Minibinder design against a Parcubacteria tyrosine phosphatase domain protein

The target is a tyrosine specific protein phosphatases domain-containing protein from the Parcubacteria group.

Target sequence: MLQPLISLICEKLYLGNAAAATDKDIINRYAIKKIFSVTDNWKHRPDERFCADLEIEQKILPISDEPFTGYDKVLVENIFPWIKKGLEAERGVLIHCAAGASRSPSATMAYLVWSGMVSPEDSIVMVLVAHPCAAPDIGVLKSFFKTINSDIPDIDMVEKIFKKRRNQMWWKFLINL

Starting binder sequence: MIITIRIKRKGSPLRYTVRKVTDTGAIKYLFKVNGFGLPYNITKEEAEHILSVLSAADDIEVEIEIE

Modelled complex:
């Protein structure tokens, strides 16, 4: 079972956990210059000295892995544009939480939709193919999508991908040639 | 030999490309989503995961090219 510390989502946008965000070797390897920390627990994110030493800009959304309200303006008017500008300047951006399984995948999906790059359904598929341990809490995902005035995709689509995958093995033949 | 697998969900503009390259002395796997930068290296396990997730979706269009 794949449980990466950090995954490339697209074009210098990385998704990861607290271990990746506090590991200077990982930060340097991927040239991360902006870190969006999606956690209310300071032990699960880099501190100010770490960021200053590595010349990293950090923004924090201090939430637990629970549904939330009240961050619409912060996300839409400050954090998401700051991420977009970083990526447009070809700087590495890491979105992370404690485990990398719920809060940061949800934030990443919402960012992709907010930026106009993909639909809500495609944002979920895109993150799932890139980051195998993504398993967001539905309430957290709904909270993020509400901030960008979007509904989450149809639950039947989500359940098919997560719970009742038809294992079609045609690609195994090709991969093993 | 180069095997290229392109998968697209019906109704989605995104095309996912997994490429296996074996003609350079080592086996390489590359992954790309159209519109999101250049192909990048992935492991065999990551390629299998990607194909497993995409194959589970309804109404996919698959294009296979072998060179």
């Amino acid at each position: 079972m794949l449980q990466p510390l950090i995954s490339l989502i697209c074009e210098k946008l990385y998704l990861g956990n607290a271990a990746a965000a506090t590991d200077k070797d990982i930060i340097n390897r991927y040239a991360i210059k902006k870190i969006f920390s999606v956690t209310d627990n300071w032990k699960h994110r880099p501190d100010e000295r770490f960021c200053a030493d590595l010349e990293i800009e950090q923004k924090i959304l201090p939430i637990s892995d629970e549904p939330f309200t009240g961050y619409d303006k912060v996300l839409v008017e400050n954090i998401f544009p700051w991420i977009k500008k970083g990526l447009e300047a070809e700087r590495g951006v890491l979105i992370h939480c404690a485990a990398g399984a719920s809060r940061s995948p949800s934030a990443t999906m919402a960012y992709l939709v907010w930026s106009g790059m993909v639909s809500p359904e495609d944002s979920i598929v895109m993150v799932l193919v890139a980051h195998p341990c993504a398993a967001p809490d539905i309430g957290v995902l709904k909270s993020f999508f509400k901030t960008i005035n979007s509904d989450i995709p149809d639950i039947d689509m989500v359940e098919k991908i997560f719970k009742k995958r038809r294992n079609q093995m045609w690609w195994k033949f090709l991969i093993n040639l | 030999m180069i095997i290229t697998i392109r998968i697209k969900r019906k109704g989605s503009p995104l095309r996912y490309t997994v490429r296996k390259v074996t003609d350079t002395g080592a086996i390489k796997y590359l992954f790309k989503v159209n519109g999101f930068g250049l192909p990048y290296n992935i492991t065999k396990e990551e390629a299998e995961h990607i194909l497993s997730v995409l194959s589970a979706a309804d109404d996919i269009e698959v294009e296979i090219e072998i060179e």

All structures and binding effects here are predictions from modelled interfaces, not measurements.

Trial 1 mutates the binder at Ile5→Leu, Leu14→Tyr and Ala56→Gly, and the result is predicted to engage the target far less tightly than the reference, the best design so far, which at this point is the starting binder. In the first strand, Ile5 lies against target Trp170 and Leu174, whereas leucine only grazes Leu174. Loop residue 14 keeps target Val118 but trades Asp122 for a hydrogen bond to the Met117 backbone, and Gly56 in the helix gives up target Arg165. Thinner side-chain contact plausibly contributes, though no single mutation can be blamed.

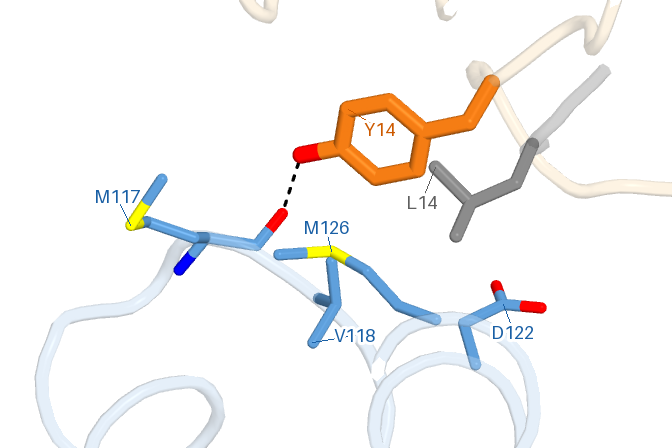
Leu14→Tyr, with the old side chain in gray, the new one in orange, and target Met117, Val118, Asp122 and Met126 in blue. The close-ups each come from a single predicted structure, whose polar contacts are dashed; the description keeps to bonds found in a majority of the models.

Trial 2 sets Ile7→His and Glu46→Asn against the reference, and predicted binding comes out worse. His7 still meets target Trp170, and helix position 46 remains at the fringe near target Leu2. Binder Arg9 loses target Val125. A polar histidine may suit this strand position less well than isoleucine, but the contacts say little.

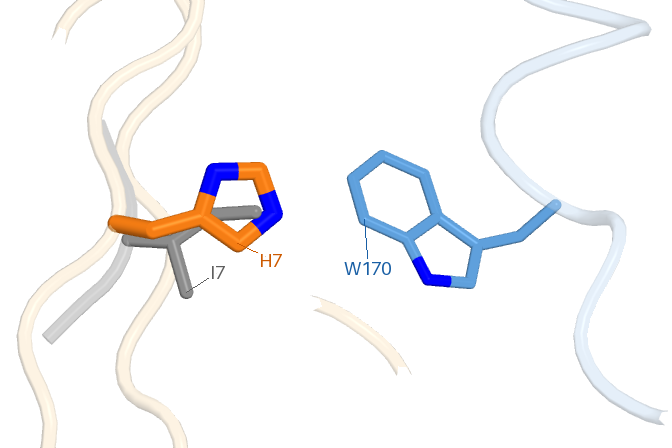
Ile7→His beside target Trp170.

In trial 3, with Ser55→Thr, the binder likely ranks alongside the reference. This helix residue keeps its hydrogen bond to target Trp171, and with an added methyl group it also rests against Trp170 and Trp171. Binder Ile7 meanwhile loses Trp170, which may cancel the gain. The mutation is not kept.

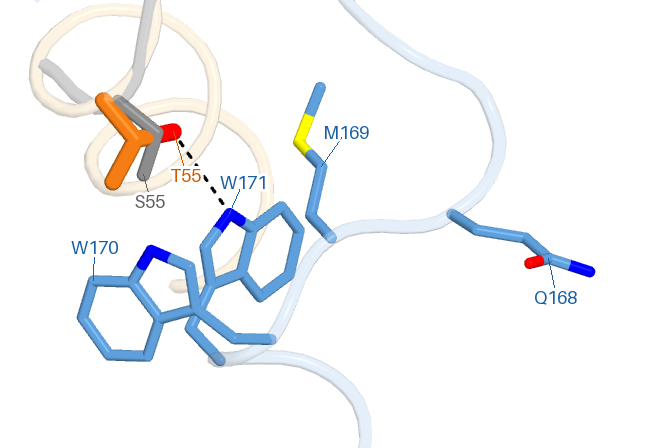
Ser55→Thr with target Gln168, Met169, Trp170 and Trp171.

Trial 4 concerns Leu14→Ala, which is predicted to hurt binding severely. Leucine reaches from its loop to target Val118 and Asp122, and with alanine the binder can no longer be placed reliably. Since this is the only change, the leucine side chain appears to be an anchor that a methyl group cannot replace.

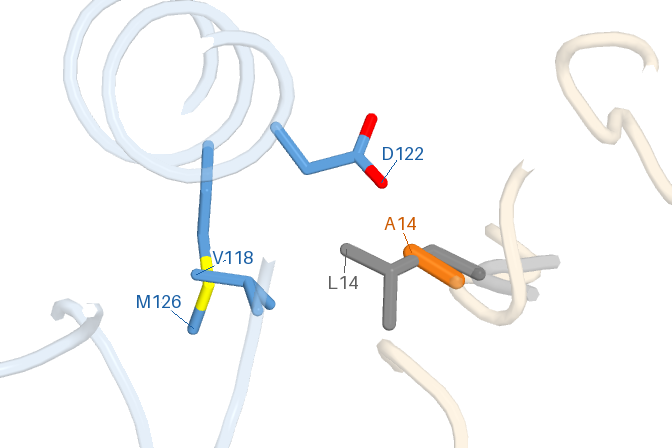
Leu14→Ala with target Val118, Asp122 and Met126.

The trial 5 binder, bearing Leu14→Met, Leu51→Tyr and Asp58→Trp, is expected to hold the target less tightly than the reference. Met14 retains leucine's partners and adds target Met126. In the helix, Tyr51 keeps target Trp171 but exchanges Ile175 for a hydrogen bond to Gln168. Loop residue 58 gives up a salt bridge with target Lys160 to lie against Glu121, Val125 and Met157. Binder Ile5 and Ile7 both leave Trp170, and Met1 leaves Leu177, so the bulkier residues may gain their contacts at the first strand's expense.

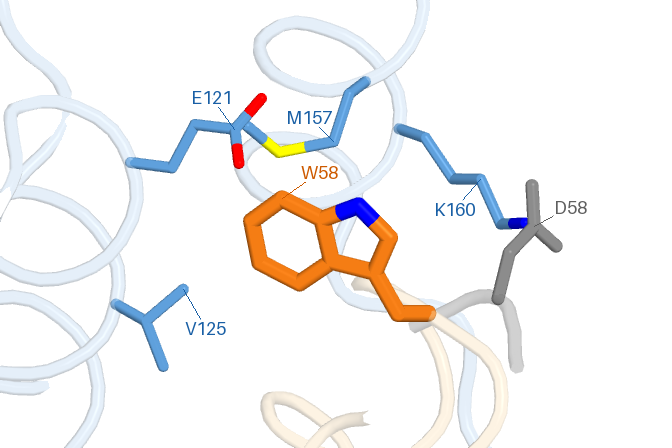
Asp58→Trp with target Glu121, Val125, Met157 and Lys160.

Trial 6 compares Ile50→His with the reference, and the prediction is better. Both side chains sit against target Val129 from the binder helix, so the visible differences lie elsewhere. Binder His49 gains a hydrogen bond to the Val129 backbone and Ala56 reaches target Ile161 and Lys164, while Arg9 and Tyr16 shed some contact. The helix may seat slightly differently without the isoleucine. This design becomes the reference.

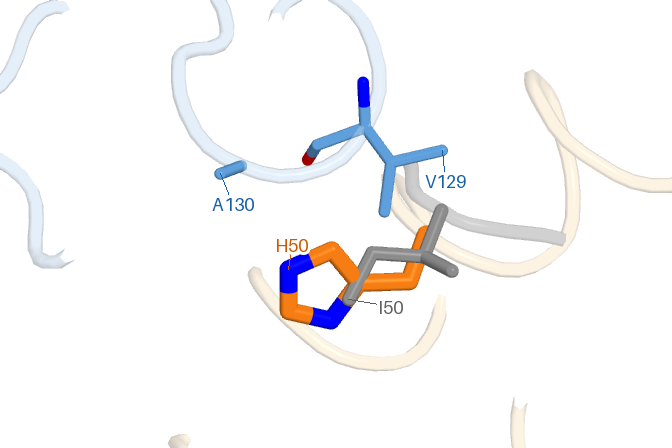
Ile50→His next to target Val129 and Ala130.

With Pro13→Gly in trial 7, the binder likely falls far below the reference. Proline only brushes target Asp122, yet its replacement leaves the modelled binding position uncertain. Proline restricts the backbone and glycine frees it, so Pro13 probably shapes the loop that presents its neighbours Ser12 and Leu14.

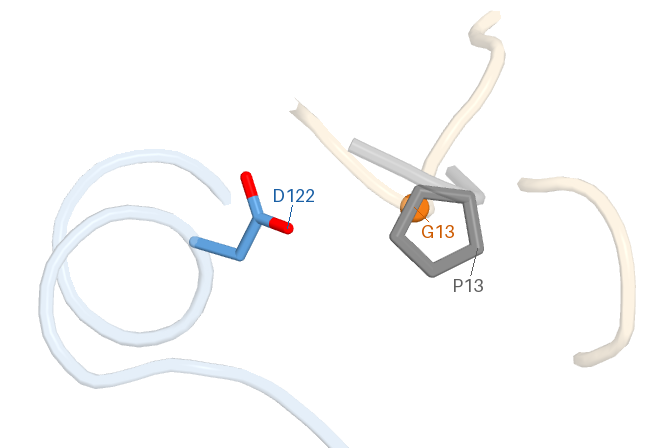
Pro13→Gly near target Asp122.

Trial 8 takes up Ile5→Lys, Glu48→Gln and Leu54→Val, which together do great harm to predicted binding. The original residues contact target Trp170 and Leu174, Trp171, and Val129 respectively, and no dependable arrangement emerges for the mutant. A lysine charge in a hydrophobic patch is a plausible cause, although the shorter valine or the neutral glutamine could also matter.

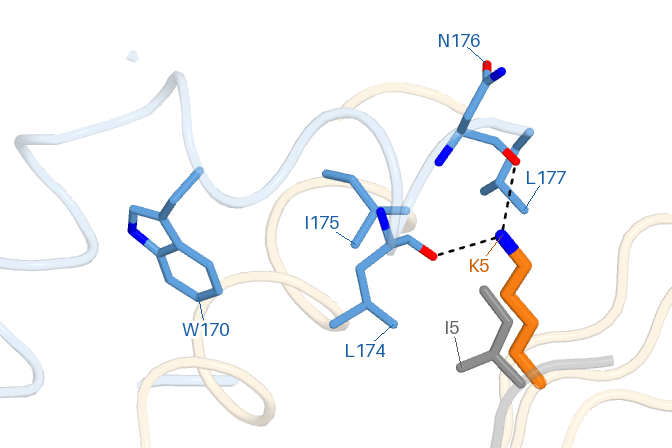
Ile5→Lys with target Trp170, Leu174, Ile175, Asn176 and Leu177.

Bearing Arg19→Thr and Ala57→Leu, the trial 9 binder is predicted to engage the target more tightly than the reference. Position 19, in the second strand, has no consistent target contact either way. Just past the helix, Ala57 offers a backbone hydrogen bond to target Lys164, whereas leucine extends onto Val125 and Ile161. Binder Leu14 and Tyr16 also pick up target Met126. Covering more hydrophobic surface is the likeliest explanation, though Leu57 is not tested alone. Both mutations enter the reference.

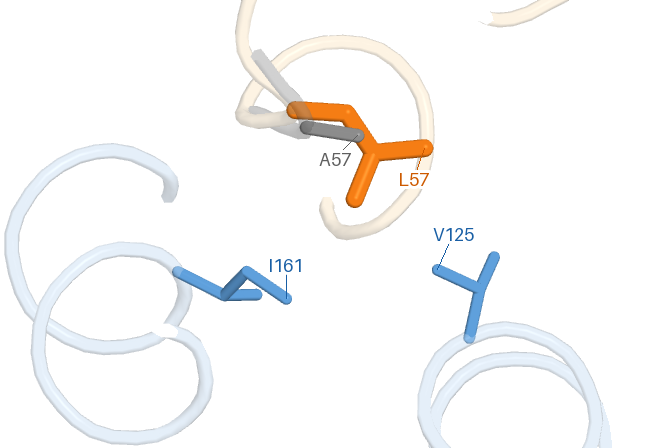
Ala57→Leu with target Val125 and Ile161.

Trial 10 pairs Leu38→Phe with Pro39→Ser and is computed to bind worse than the reference. Neither original loop residue holds a lasting contact with the target. Phe38 reaches target Cys10 and Ser39 stays clear, while binder His49 loses target Leu2. Removing the proline may loosen the loop by more than the new contact repays.

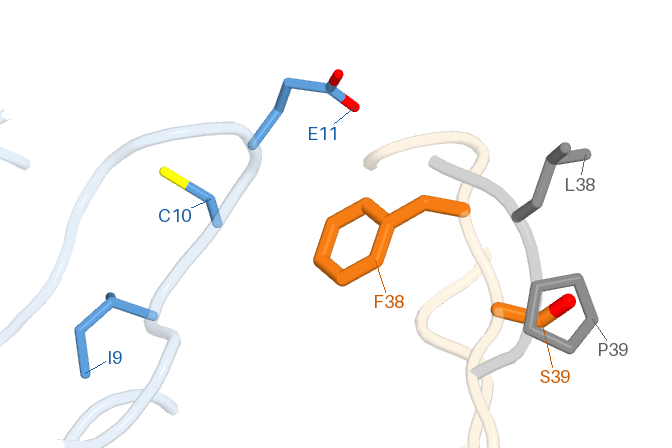
Leu38→Phe and Pro39→Ser near target Ile9, Cys10 and Glu11.

In trial 11, Phe36→Ile, Leu38→Phe and Ser52→Asp likely put the binder below the reference. Phe36 spans target Cys10, Met117, Val118 and Met126 from its loop, while isoleucine retains only the methionines. Phe38 merely skims target Glu11. In the helix, Asp52 forms a salt bridge with target Arg165 and a hydrogen bond to the Arg166 backbone but leaves Trp171. The polar gains apparently do not make up for the lost hydrophobic contact.

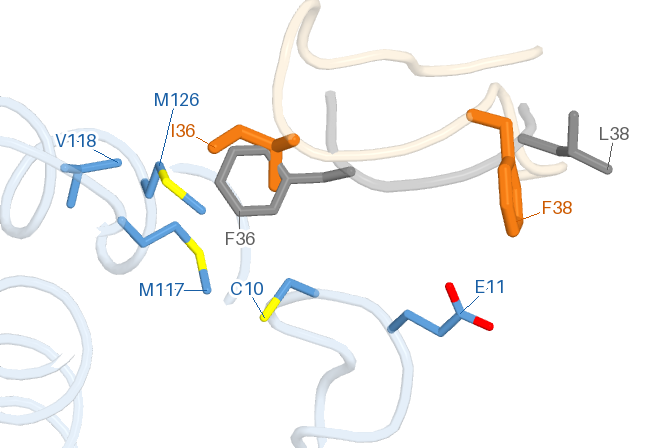
Phe36→Ile and Leu38→Phe with target Cys10, Glu11, Met117, Val118 and Met126.

Trial 12 turns to Phe36→Arg, Ser55→Asn and Ile66→Trp, a set predicted to weaken binding drastically. Its placement on the target is too uncertain to read contacts from. Arginine brings charge to the nonpolar site of Phe36, asparagine alters the hydrogen-bond partner of target Trp171, and tryptophan adds bulk in the last strand, where Ile66 lightly meets target Leu174 and Leu177. Any of these could be responsible.

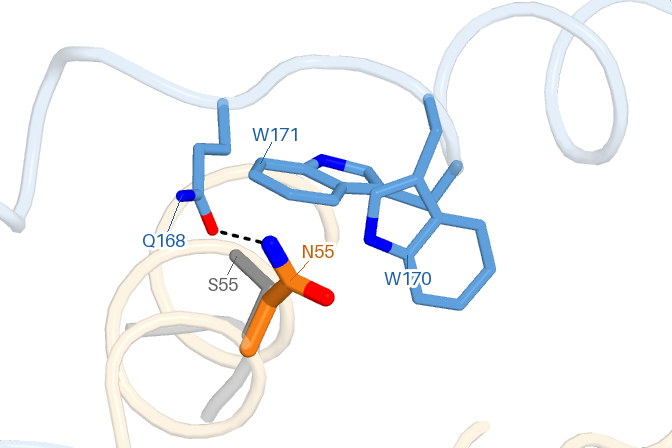
Ser55→Asn with target Gln168, Trp170 and Trp171.

The trial 13 binder, with Arg15→Leu, Phe36→Ile and His50→Val, is expected to engage the target about as tightly as the reference. Loop position 15 stays off the interface. Ile36 keeps target Cys10 and both methionines but misses Val118. Val50 still touches target Val129, without the hydrogen bond that His50 makes to its backbone in the current reference. Binder Tyr16 and His49 gain side-chain contact with Val129, perhaps offsetting the losses. None of the mutations is kept.

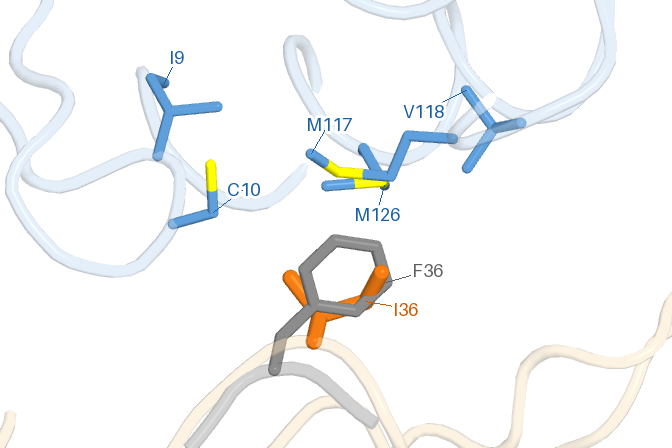
Phe36→Ile with target Ile9, Cys10, Met117, Val118 and Met126.

Trial 14 weighs Phe36→Ile and Ser55→Thr against the reference, and the prediction is worse. Ile36 again falls short of target Val118, while Thr55 keeps the Trp171 hydrogen bond and lies against both target tryptophans. Because Thr55 alone is neutral in trial 3, the loss of the aromatic ring is the likelier cause, although trial 13 suggests that other changes can mask that cost.

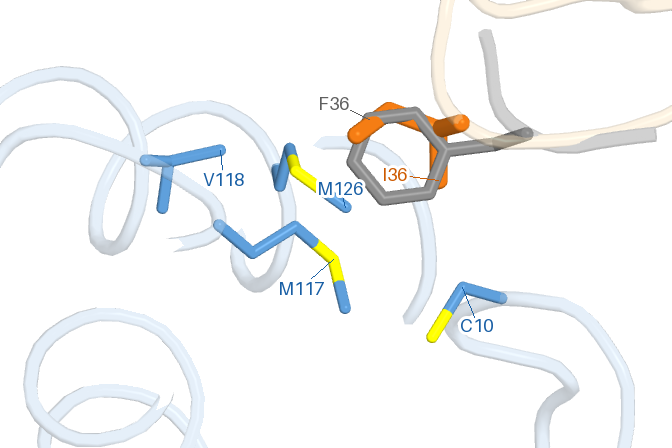
Phe36→Ile with target Cys10, Met117, Val118 and Met126.

With Ile5→Met, Lys20→Arg and Glu48→Asp in trial 15, the binder likely ranks level with the reference. Met5 keeps target Trp170 and Leu174 and adds Ile175. In the second strand, Arg20 preserves lysine's hydrogen bonds to the backbone of target Ile175 and Leu177. Asp48 hydrogen-bonds to target Trp171 and forms a salt bridge with Lys172. These conservative changes seem tolerated together, but the extra contacts bring no predicted gain, and the reference stands.

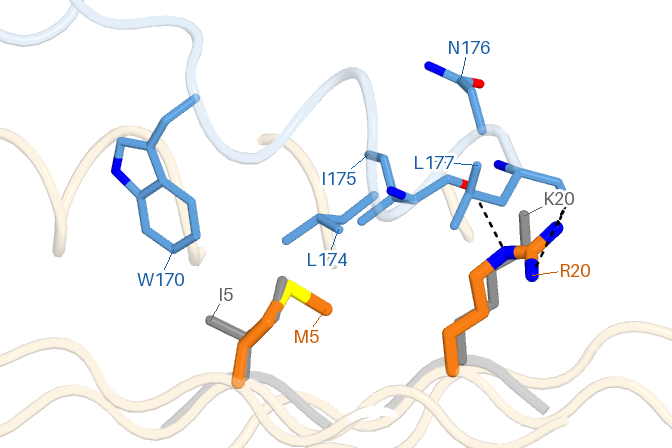
Lys20→Arg and Ile5→Met with target Trp170, Leu174, Ile175, Asn176 and Leu177.

Trial 16 brings in Val33→Ile, His50→Ala and Ser55→Thr, which are predicted to help binding. In the third strand, Val33 makes no regular contact, but the longer isoleucine reaches target Met126. Ala50 loses the backbone hydrogen bond and nearly all contact with target Val129, which binder His49 now rests against, so histidine at 50 appears dispensable. Thr55 again meets target Trp170 and Trp171. Its earlier results point toward Ile33 or Ala50 as the source of the gain, but neither is isolated. All three pass into the reference.

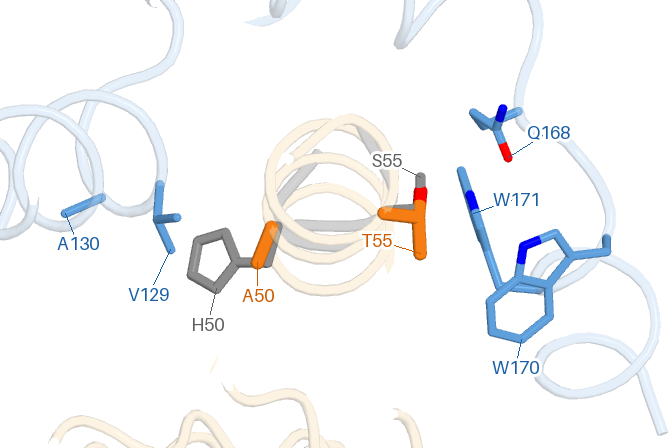
Ser55→Thr and His50→Ala with target Val129, Ala130, Gln168, Trp170 and Trp171.

Bearing Phe36→Trp and Glu48→Arg, the trial 17 binder engages the target less tightly than the reference in the prediction. Trp36 meets the same target residues as phenylalanine, so its size adds no partner. Arg48 lies against target Trp171 and Ile175 but puts a positive charge near Lys172. Repulsion may explain why nearby contacts fade, with binder Met1 leaving target Leu177 and Lys44 losing its hydrogen bond to Asn176, though the tryptophan may share the blame.

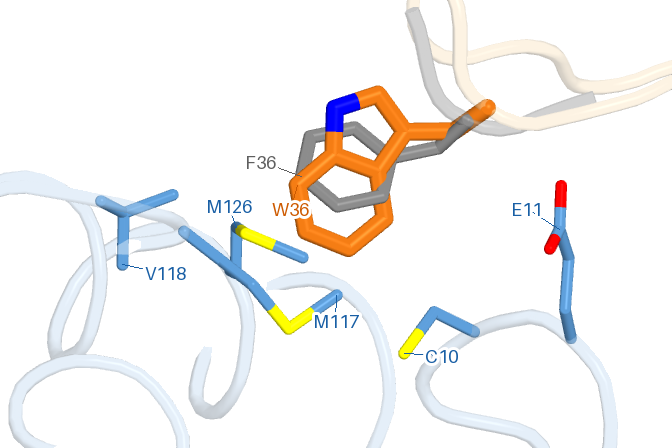
Phe36→Trp with target Cys10, Glu11, Met117, Val118 and Met126.

The best design overall is that of trial 16, which carries Arg19→Thr, Val33→Ile, Ile50→Ala, Ser55→Thr and Ala57→Leu. It is predicted to bind far better than the starting binder, with a confidently modelled interface.

Final binder sequence: MIITIRIKRKGSPLRYTVTKVTDTGAIKYLFKINGFGLPYNITKEEAEHALSVLTALDDIEVEIEIE

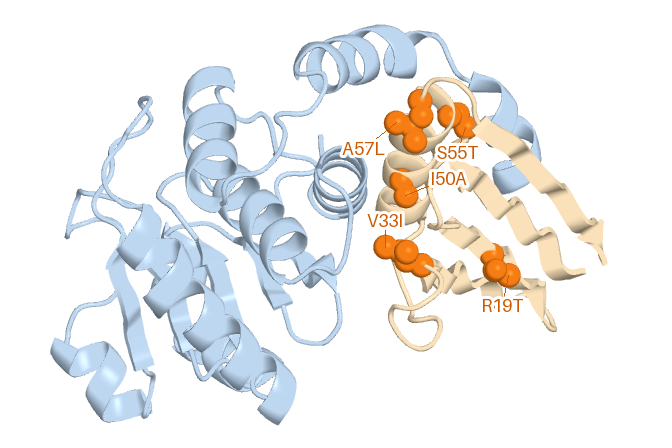
The final complex, with the target in pale blue, the binder in pale orange and the side chains that differ from the start as orange spheres.

For this target, the predictions favor broad hydrophobic coverage of two regions. Around target Met117, Val118, Val125, Met126 and Val129, they favor leucine at binder position 14, supported by Pro13, and phenylalanine at 36. Ile33 and Leu57 extend this coverage in improved designs, the latter reaching target Ile161, and position 50 can be as small as alanine. Around target Trp170, Trp171, Leu174, Ile175 and Leu177, they favor nonpolar residues such as Ile3, Ile5 and Leu51, serine or threonine at 55 to hydrogen-bond with Trp171, and lysine or arginine at 20 to meet the target backbone. An acidic residue at 48 appears to suit the nearby target Lys172.

The clearest things to avoid are alanine at 14 and glycine at 13. Combined mutations also argue against charge at 5 or 36, a positive residue at 48, and giving up hydrophobic contact for new polar bonds.